User: The target is a CUB domain-containing protein from Branchiostoma floridae, possibly just one domain of it: MATNGTITSGDHGWRNYSSDSLCSWTIEAPSGMAVSLTFLTFDLADDGDCLSDYVAVYDGSSQSSVLLGRFCEGNPGVVNSTGNLMHVTFVSNSSLEAAGFRATFRC

The starting binder is a nanobody, numbered sequentially along its chain: EVQLVESGGGLVQAGGSLGLSCSASGLTPSISRMGWYRQAPGKQREFVARISRSGRIKYADTVKGRFTISRDNAKNTVYLQMNSLKPEDTAVYYCSSRTYRLEEYWGQGTLVTVSS

The two are predicted to dock like this:
């Protein structure tokens, strides 16, 4: 149970993210604290419909939780959970690729 | 809740031009995509154009080269400039928006009539 950390779309300095990726993270803060996720960089290959490449952030432990946002373009900035759990998914389905994303979380 | 208000519809002669606008209010910072659809009598609603917050645009083939979509993010307003209008463009034009939470909102529509 960390009070801060980093999640990324892939290896730094090696390559753009791979197509056909599905990655997920569950962030758990101490009871009584919320999770604040800040996107430092965000560059996905999507046409703005968020169907091919996207990052989805949920307010809870899984994809069944309330969706906080589904992002594929621009920088989402900061996303906050209401409780101590946040779930993040990264999906890449297009044949195009980009630099990906890097985000930090803090409780 | 997002509320969408269209304006600019009316009667225009074939070959003419008309501009539509749609303003969003409510939880507007959450809006990611805005667009236009249209529905002619007896037909299914069809896509016309969309624009993302970063400016990525798509048009239906039937309007490419004649219609231009644009967006003012500060005002949360989307515009549709319609040129070289044809009687086939006669329809109710609906503004649409989608939030980052994938919630879709629709305006009540504005009628565009193109007479020959």
């Amino acid at each position: 149970m960390a009070t801060n950390g980093t999640i990324t779309s892939g290896d730094h300095g090696w390559r753009n993210y791979s197509s056909d990726s599905l990655c997920s993270w569950t962030i758990e803060a101490p009871s009584g604290m919320a999770v604040s996720l800040t996107f430092l960089t965000f560059d996905l290959a999507d046409d703005g419909d968020c169907l091919s490449d996207y990052v989805a952030v949920y307010d809870g432990s899984s994809q069944s939780s309330v969706l906080l946002g589904r992002f594929c373009e621009g920088n989402p900035g900061v996303v906050n959970s209401t409780g101590n759990l946040m779930h993040v998914t990264f999906v890449s389905n297009s044949s195009l690729e980009a630099a990906g994303f890097r985000a930090t979380f803090r409780c | 809740e997002v509320q969408l208000v269209e304006s600019g519809g009316g009667l225009v002669q074939a070959g003419g031009s008309l501009g539509l606008s749609c303003s969003a209010s409510g939880l507007t910072p959450s809006i990611s995509r805005m667009g236009w659809y249209r529905q002619a009598p007896g037909k299914q609603r069809e896509f016309v154009a969309r624009i993302s917050r970063s400016g990525r645009i798509k048009y239906a083939d039937t309007v490419k080269g004649r219609f231009t979509i644009s967006r003012d993010n500060a005002k949360n307003t989307v515009y549709l400039q319609m040129n070289s209008l044809k009687p086939e463009d006669t329809a109710v034009y609906y503004c649409s928006s989608r939030t980052y939470r994938l919630e879709e909102y629709w305006g009540q529509g504005t009628l565009v009539t193109v007479s020959s």

Where does it sit?

Model: It covers an acidic target loop, Asp46 to Leu51, and the stretch from Val66 to Gly74, in which Leu68 to Phe71 form a strand. The binder's Arg33, Arg50, Arg56 and Arg98 face the aspartates, CDR2 hydrogen-bonds to target Glu73, and CDR3 lies along the strand. All structures and outcomes here are computed, with no laboratory measurement behind them.

User: With that design as the baseline, what do Ser32→His and Leu102→Phe do in the binder?

Model: Together they are predicted to be beneficial. In CDR1, Ser32 only grazes target Glu73, whereas histidine hydrogen-bonds to it and rests against Cys50. In CDR3, Phe102 keeps the contact with target Arg70 and trades Leu67 for Cys50 and Leu51. Binder Arg56 gains a salt bridge to Glu73, while Arg33 loses one to Asp49. The larger side chains may fill the site better, though neither can be credited separately. This mutant becomes the baseline.

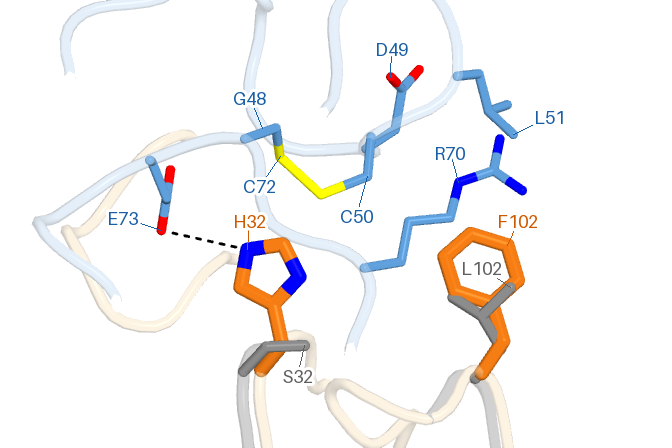
Ser32→His and Leu102→Phe near target Cys50, Leu51, Arg70 and Glu73, with old side chains gray, new ones orange and target residues blue. These views use one predicted model apiece and draw its polar contacts as dashes; the text goes by what most predictions agree on, which may be fewer bonds.

User: What about His32→Gln with Phe102→Leu?

Model: The pair is predicted to be neutral. Gln32 keeps the hydrogen bond to target Glu73 and adds one to the Gly48 backbone, while Leu102 returns to Leu67 and Arg70. Binder Arg33 regains its salt bridge and Arg56 loses its own. Phenylalanine thus seems dispensable, at least alongside glutamine. The baseline keeps His32 and Phe102.

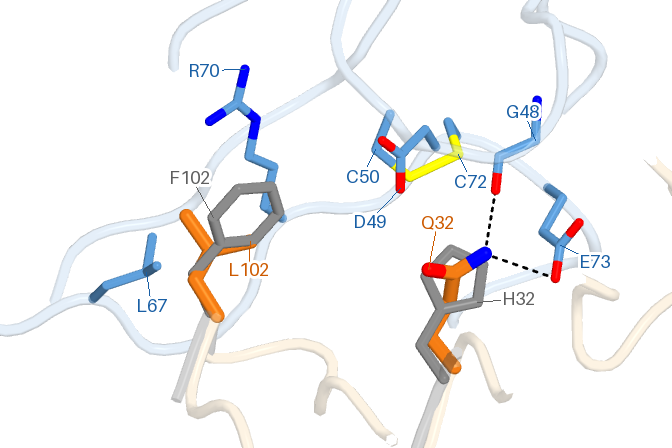
His32→Gln and Phe102→Leu with target Gly48, Leu67, Arg70 and Glu73.

User: And Ser52→Arg, in CDR2?

Model: Predicted affinity decreases sharply, so Ser52 stays. The serine sits against target Gly48 and hydrogen-bonds to Glu73. With arginine, the binder has no reliable placement. A positive charge might seem suited to this acidic surface, but the long side chain probably lacks room.

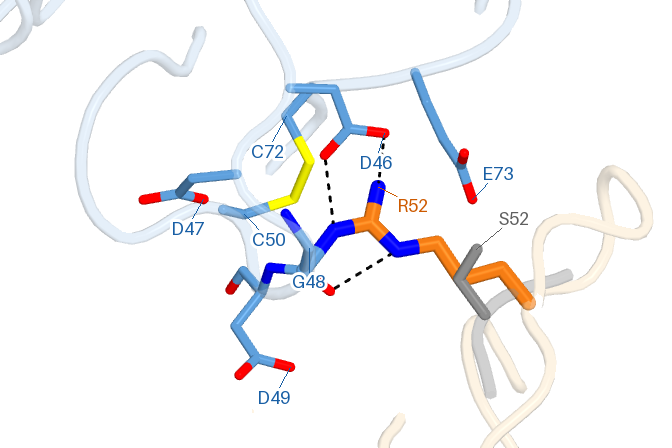
Ser52→Arg among target Asp47, Gly48, Asp49 and Glu73.

User: How does Arg56→Asn fare?

Model: Predicted affinity is about the same. Binder Arg56 hydrogen-bonds to the target's Asp46 backbone, lies against Asp47 and Gly48, and pairs with Glu73. Asparagine retains only the Gly48 contact, so those other interactions apparently contribute little on balance. The baseline is unchanged.

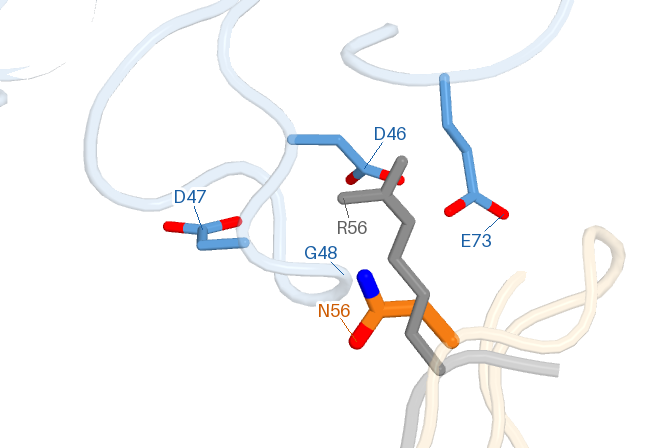
Arg56→Asn beside target Asp46, Asp47, Gly48 and Glu73.

User: Suppose Arg56→Pro comes with Phe102→Arg.

Model: The calculation strongly disfavors that mutant, and it is dropped. No dependable pose remains to compare with Arg56 on the acidic loop and Phe102 on target Cys50, Leu51 and Arg70. Proline may distort CDR2, or the new arginine may repel Arg70; either could be responsible.

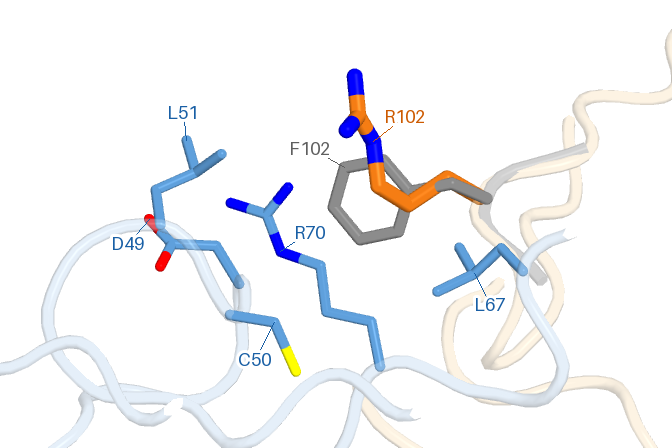
Phe102→Arg, laid onto the earlier design's pose, near target Cys50, Leu51 and Arg70.

User: What happens with Arg53→Glu and Arg101→Phe?

Model: The predicted effect is strongly negative, and both arginines stay. In the baseline, binder Arg53 only brushes target Glu73, and Arg101 hardly reaches Leu67 and Leu68, yet the mutant cannot be placed with confidence. Such light contacts don't explain the loss, though making the binder less positive against an acidic site might.

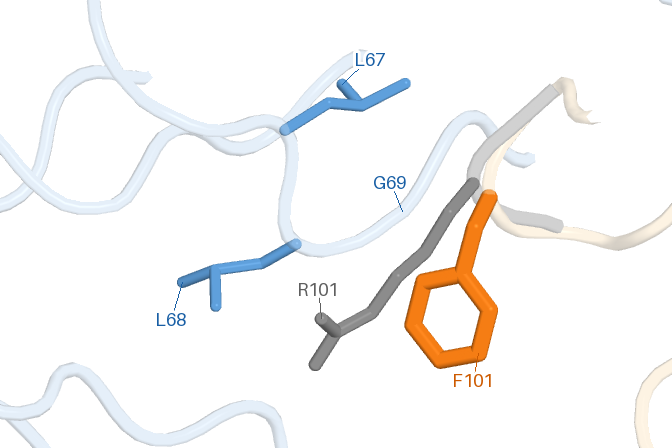
Arg101→Phe beside target Leu67, Leu68 and Gly69.

User: What does Ser54→Leu do?

Model: Predicted affinity increases. Binder Ser54 touches target Glu73 and hydrogen-bonds to it through both backbone and side chain. Leucine gives up the side-chain bond but keeps the backbone bond and the packing. A larger nonpolar surface against the glutamate's carbon atoms may be worth more than the hydroxyl. Leu54 joins the baseline.

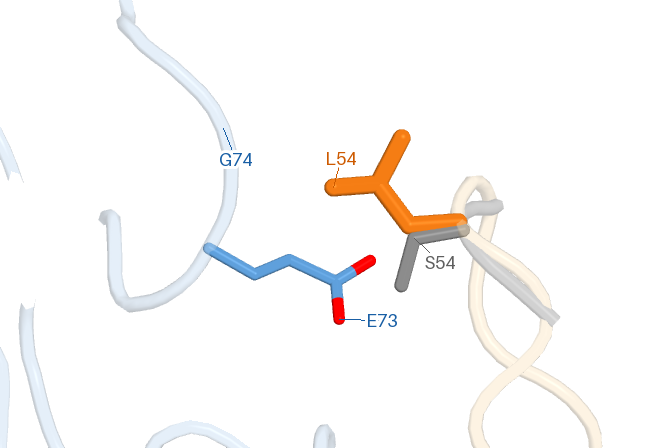
Ser54→Leu next to target Glu73 and Gly74.

User: How about Ser52→Lys?

Model: Predicted affinity is much lower, and the mutation is left out. Serine's fit against target Gly48 and Glu73 gives way to an uncertain pose. Lysine is slimmer than arginine, but presumably still too long.

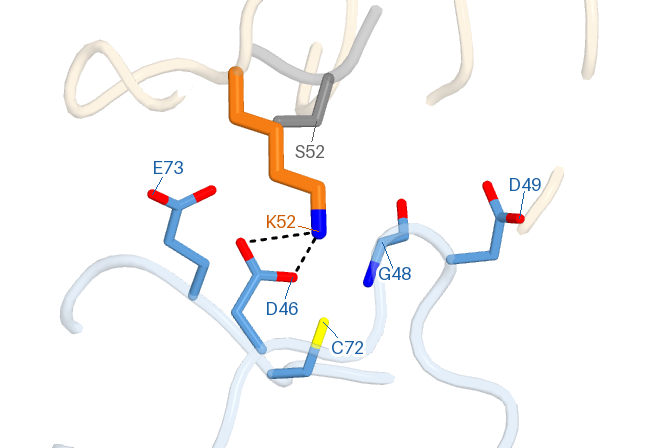
Ser52→Lys near target Gly48, Asp49 and Glu73.

User: And the opposite charge, Ser52→Glu?

Model: It is predicted to be highly deleterious, so serine remains. Again no trustworthy pose emerges to replace the contacts with target Gly48 and Glu73. Repulsion may contribute, but since both charges fare badly, size is the simpler explanation.

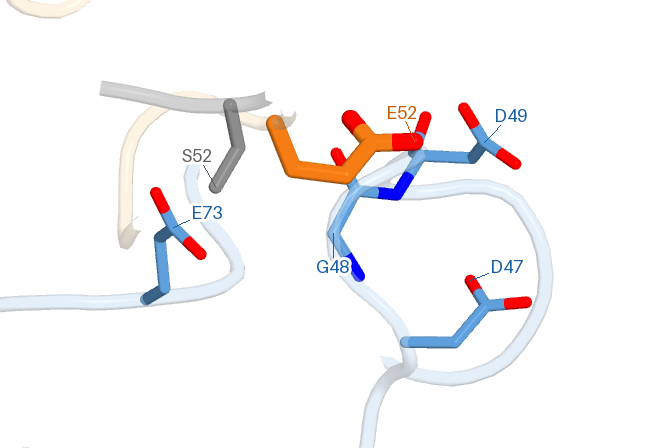
Ser52→Glu, laid onto the earlier design's pose, with target Asp47, Gly48, Asp49 and Glu73.

User: What comes of Phe102→Tyr?

Model: This mutation is strongly disfavored by the calculation. Tyrosine still touches target Arg70 but loses Cys50 and Leu51, and a new salt bridge from binder Arg98 to Asp49 does not make up for it. The added hydroxyl probably fits poorly against that nonpolar patch. Phe102 is retained.

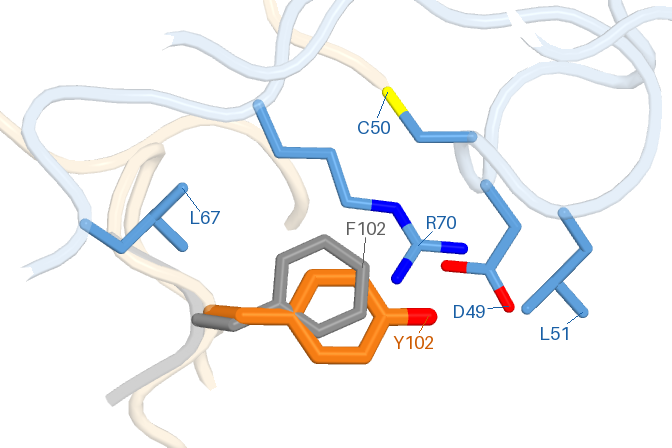
Phe102→Tyr by target Cys50, Leu51 and Arg70.

User: Take Tyr100→Glu together with Phe102→Leu.

Model: Predicted affinity decreases steeply, and neither is kept. Binder Tyr100 makes a backbone-to-backbone hydrogen bond with target Arg70 and lays its ring on Phe71, while Phe102 covers Cys50 and Leu51. The mutant has no convincing pose. Since Leu102 is tolerated in other designs, suspicion falls on exchanging the tyrosine ring for a charge, though that change is not isolated.

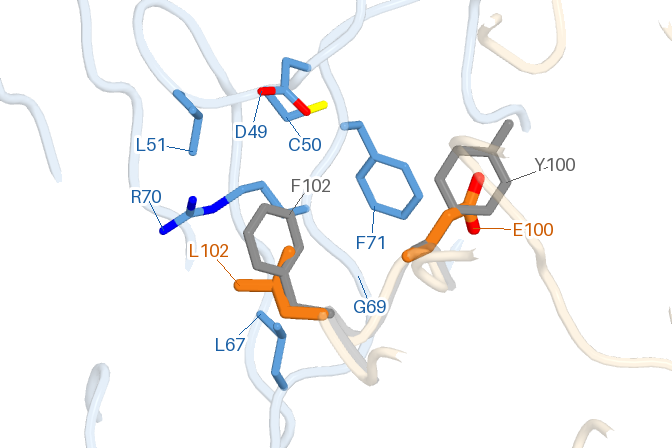
Tyr100→Glu and Phe102→Leu with target Cys50, Leu51, Arg70 and Phe71.

User: What about His32→Tyr and Arg50→Lys?

Model: Their predicted effect is negative by a wide margin, so the baseline stands. Tyr32 lies against target Gly48, Cys50 and Cys72, without histidine's hydrogen bond to Glu73. In CDR2, Lys50 preserves the salt bridges to Asp47 and Asp49 but loses the bond to the Asp47 backbone. Binder Ser52 and Arg56 also lose packing on that loop, although Arg98 gains a salt bridge. Charge pairing alone appears insufficient here.

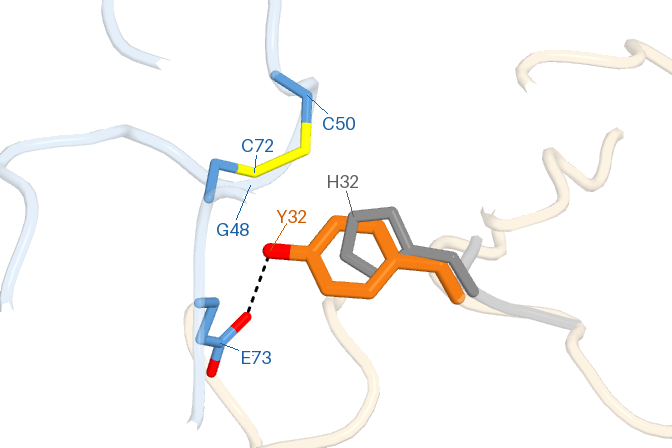
His32→Tyr among target Gly48, Cys50, Cys72 and Glu73.

User: How do Tyr100→His and Arg101→Ile compare with the baseline?

Model: Predicted affinity is far lower, and both are set aside. His100 keeps the backbone bond to target Arg70 but no longer covers Phe71. Ile101 makes fuller contact with Leu67 and Leu68 than arginine does. Elsewhere, binder His32 lets go of Glu73, while Arg53 and Arg98 gain polar contacts. The losses at Phe71 and Glu73 plausibly outweigh these gains.

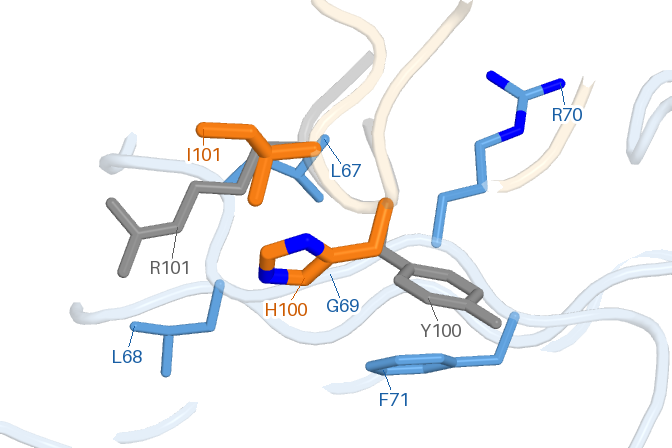
Tyr100→His and Arg101→Ile along target Leu67, Leu68, Arg70 and Phe71.

User: And Leu54→Ile with Phe102→Trp?

Model: The combination is predicted to be severely deleterious and is not adopted. Ile54 still touches target Glu73 but loses the backbone hydrogen bond. Trp102 meets Cys50, Leu51 and Arg70, just as phenylalanine does, while binder Ser52 and Arg56 lose packing on Gly48 and Asp47. Isoleucine's branching near the backbone or tryptophan's bulk could be shifting CDR2.

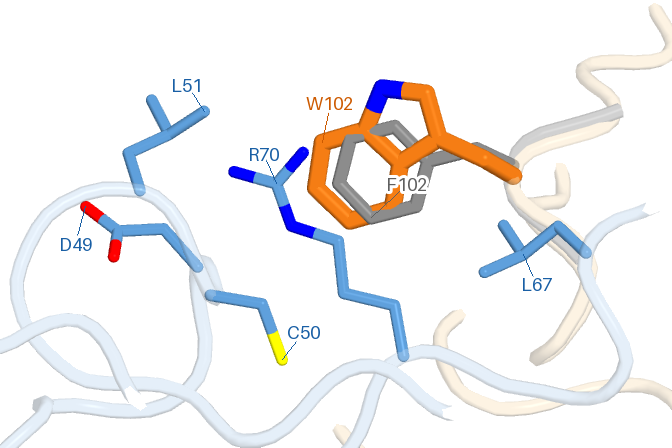
Phe102→Trp against target Cys50, Leu51 and Arg70.

User: What do Arg33→Asn and Ser52→Thr do?

Model: The calculation favors them. In CDR1, Arg33 has only a marginal contact with target Asp49, whereas asparagine hydrogen-bonds to the Gly48 backbone. Thr52 keeps serine's Gly48 contact and Glu73 hydrogen bond, and now also presses against Glu73. An extra methyl group seems to fit where long side chains do not, though the gain may come from either mutation. Both enter the baseline.

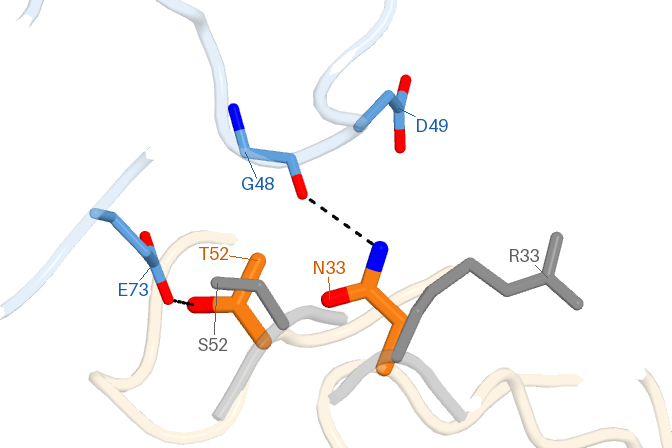
Arg33→Asn and Ser52→Thr with target Gly48, Asp49 and Glu73.

User: What about Tyr100→Leu with Phe102→Asp?

Model: Predicted affinity decreases greatly, so the baseline holds. Leu100 keeps tyrosine's contacts with target Arg70 and Phe71. Asp102 forms a salt bridge with Arg70 and touches Leu67, but leaves Cys50 and Leu51. Binder Arg98 comes close to the like-charged Arg70, Asn33 loses its bond to Gly48, and His32 switches its hydrogen bond from Glu73 to Gly48. The new charge pair seems a poor trade for these disruptions.

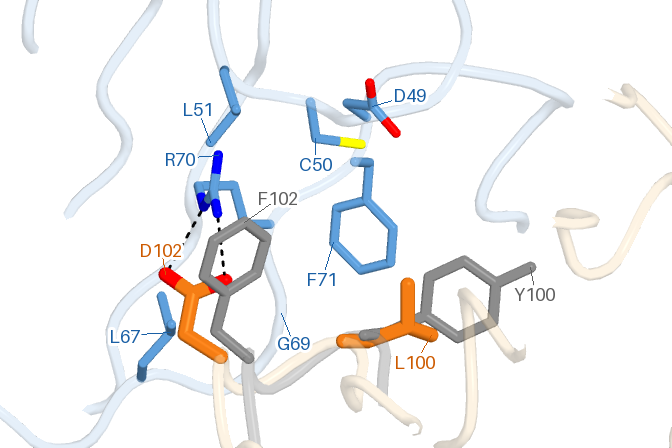
Tyr100→Leu and Phe102→Asp near target Cys50, Leu51, Arg70 and Phe71.

User: And Arg101→Gln?

Model: The predicted effect is neutral. In this baseline, binder Arg101 rests on target Leu68 and hydrogen-bonds to the Leu67 backbone. Glutamine keeps the packing and bonds to the Leu68 backbone instead, suggesting that the charge is unnecessary. Arg101 stays.

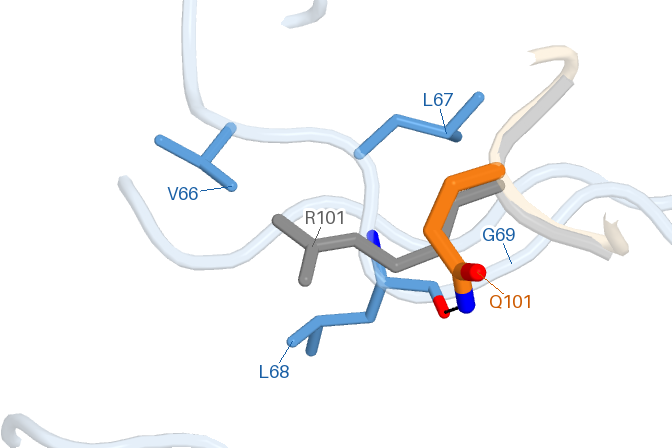
Arg101→Gln beside target Val66, Leu67 and Leu68.

User: Which design comes out best overall?

Model: It is the one carrying Ser32→His, Arg33→Asn, Ser52→Thr, Ser54→Leu and Leu102→Phe. Its predicted affinity is far higher than the starting design's, and the modelled interface is moderately confident.

Its sequence is: EVQLVESGGGLVQAGGSLGLSCSASGLTPSIHNMGWYRQAPGKQREFVARITRLGRIKYADTVKGRFTISRDNAKNTVYLQMNSLKPEDTAVYYCSSRTYRFEEYWGQGTLVTVSS

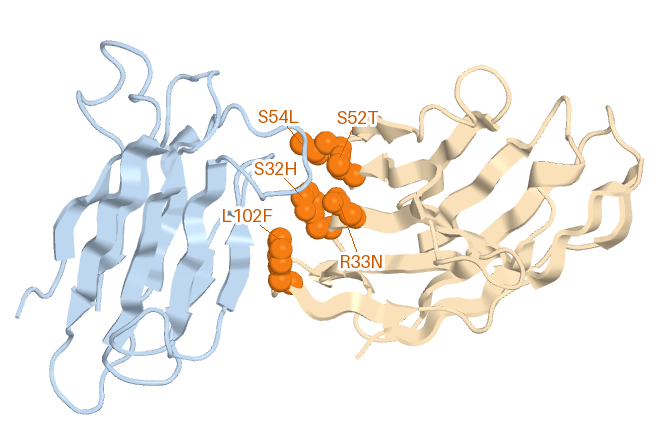
The whole final complex, with the target pale blue, the binder pale orange and the side chains that differ from the start as orange spheres.

User: So what does this target want from a binder?

Model: The predictions favor surrounding target Glu73 with a hydrogen-bonding side chain at binder position 32, such as histidine or glutamine, a small hydroxyl-bearing one at 52, and leucine at 54 with its backbone bond intact. On the acidic loop, the best design sets Asn33 against the Gly48 backbone and pairs Arg50 and Lys58 with the aspartates, although Lys58 is never varied.

Along the target strand, they favor binder Tyr100, bonded to the Arg70 backbone and covering Phe71, and a nonpolar residue at 102, either phenylalanine on Cys50 and Leu51 or leucine with Gln32. Binder positions 56 and 101 tolerate asparagine and glutamine, respectively.

The clearest things to avoid are long charged side chains at 52 and tyrosine at 102. Charged residues or tryptophan at 102, and replacements for Tyr100, are also disfavored, though only seen in paired mutations. Extra salt bridges are no guarantee of higher predicted affinity, and close fit appears to matter more.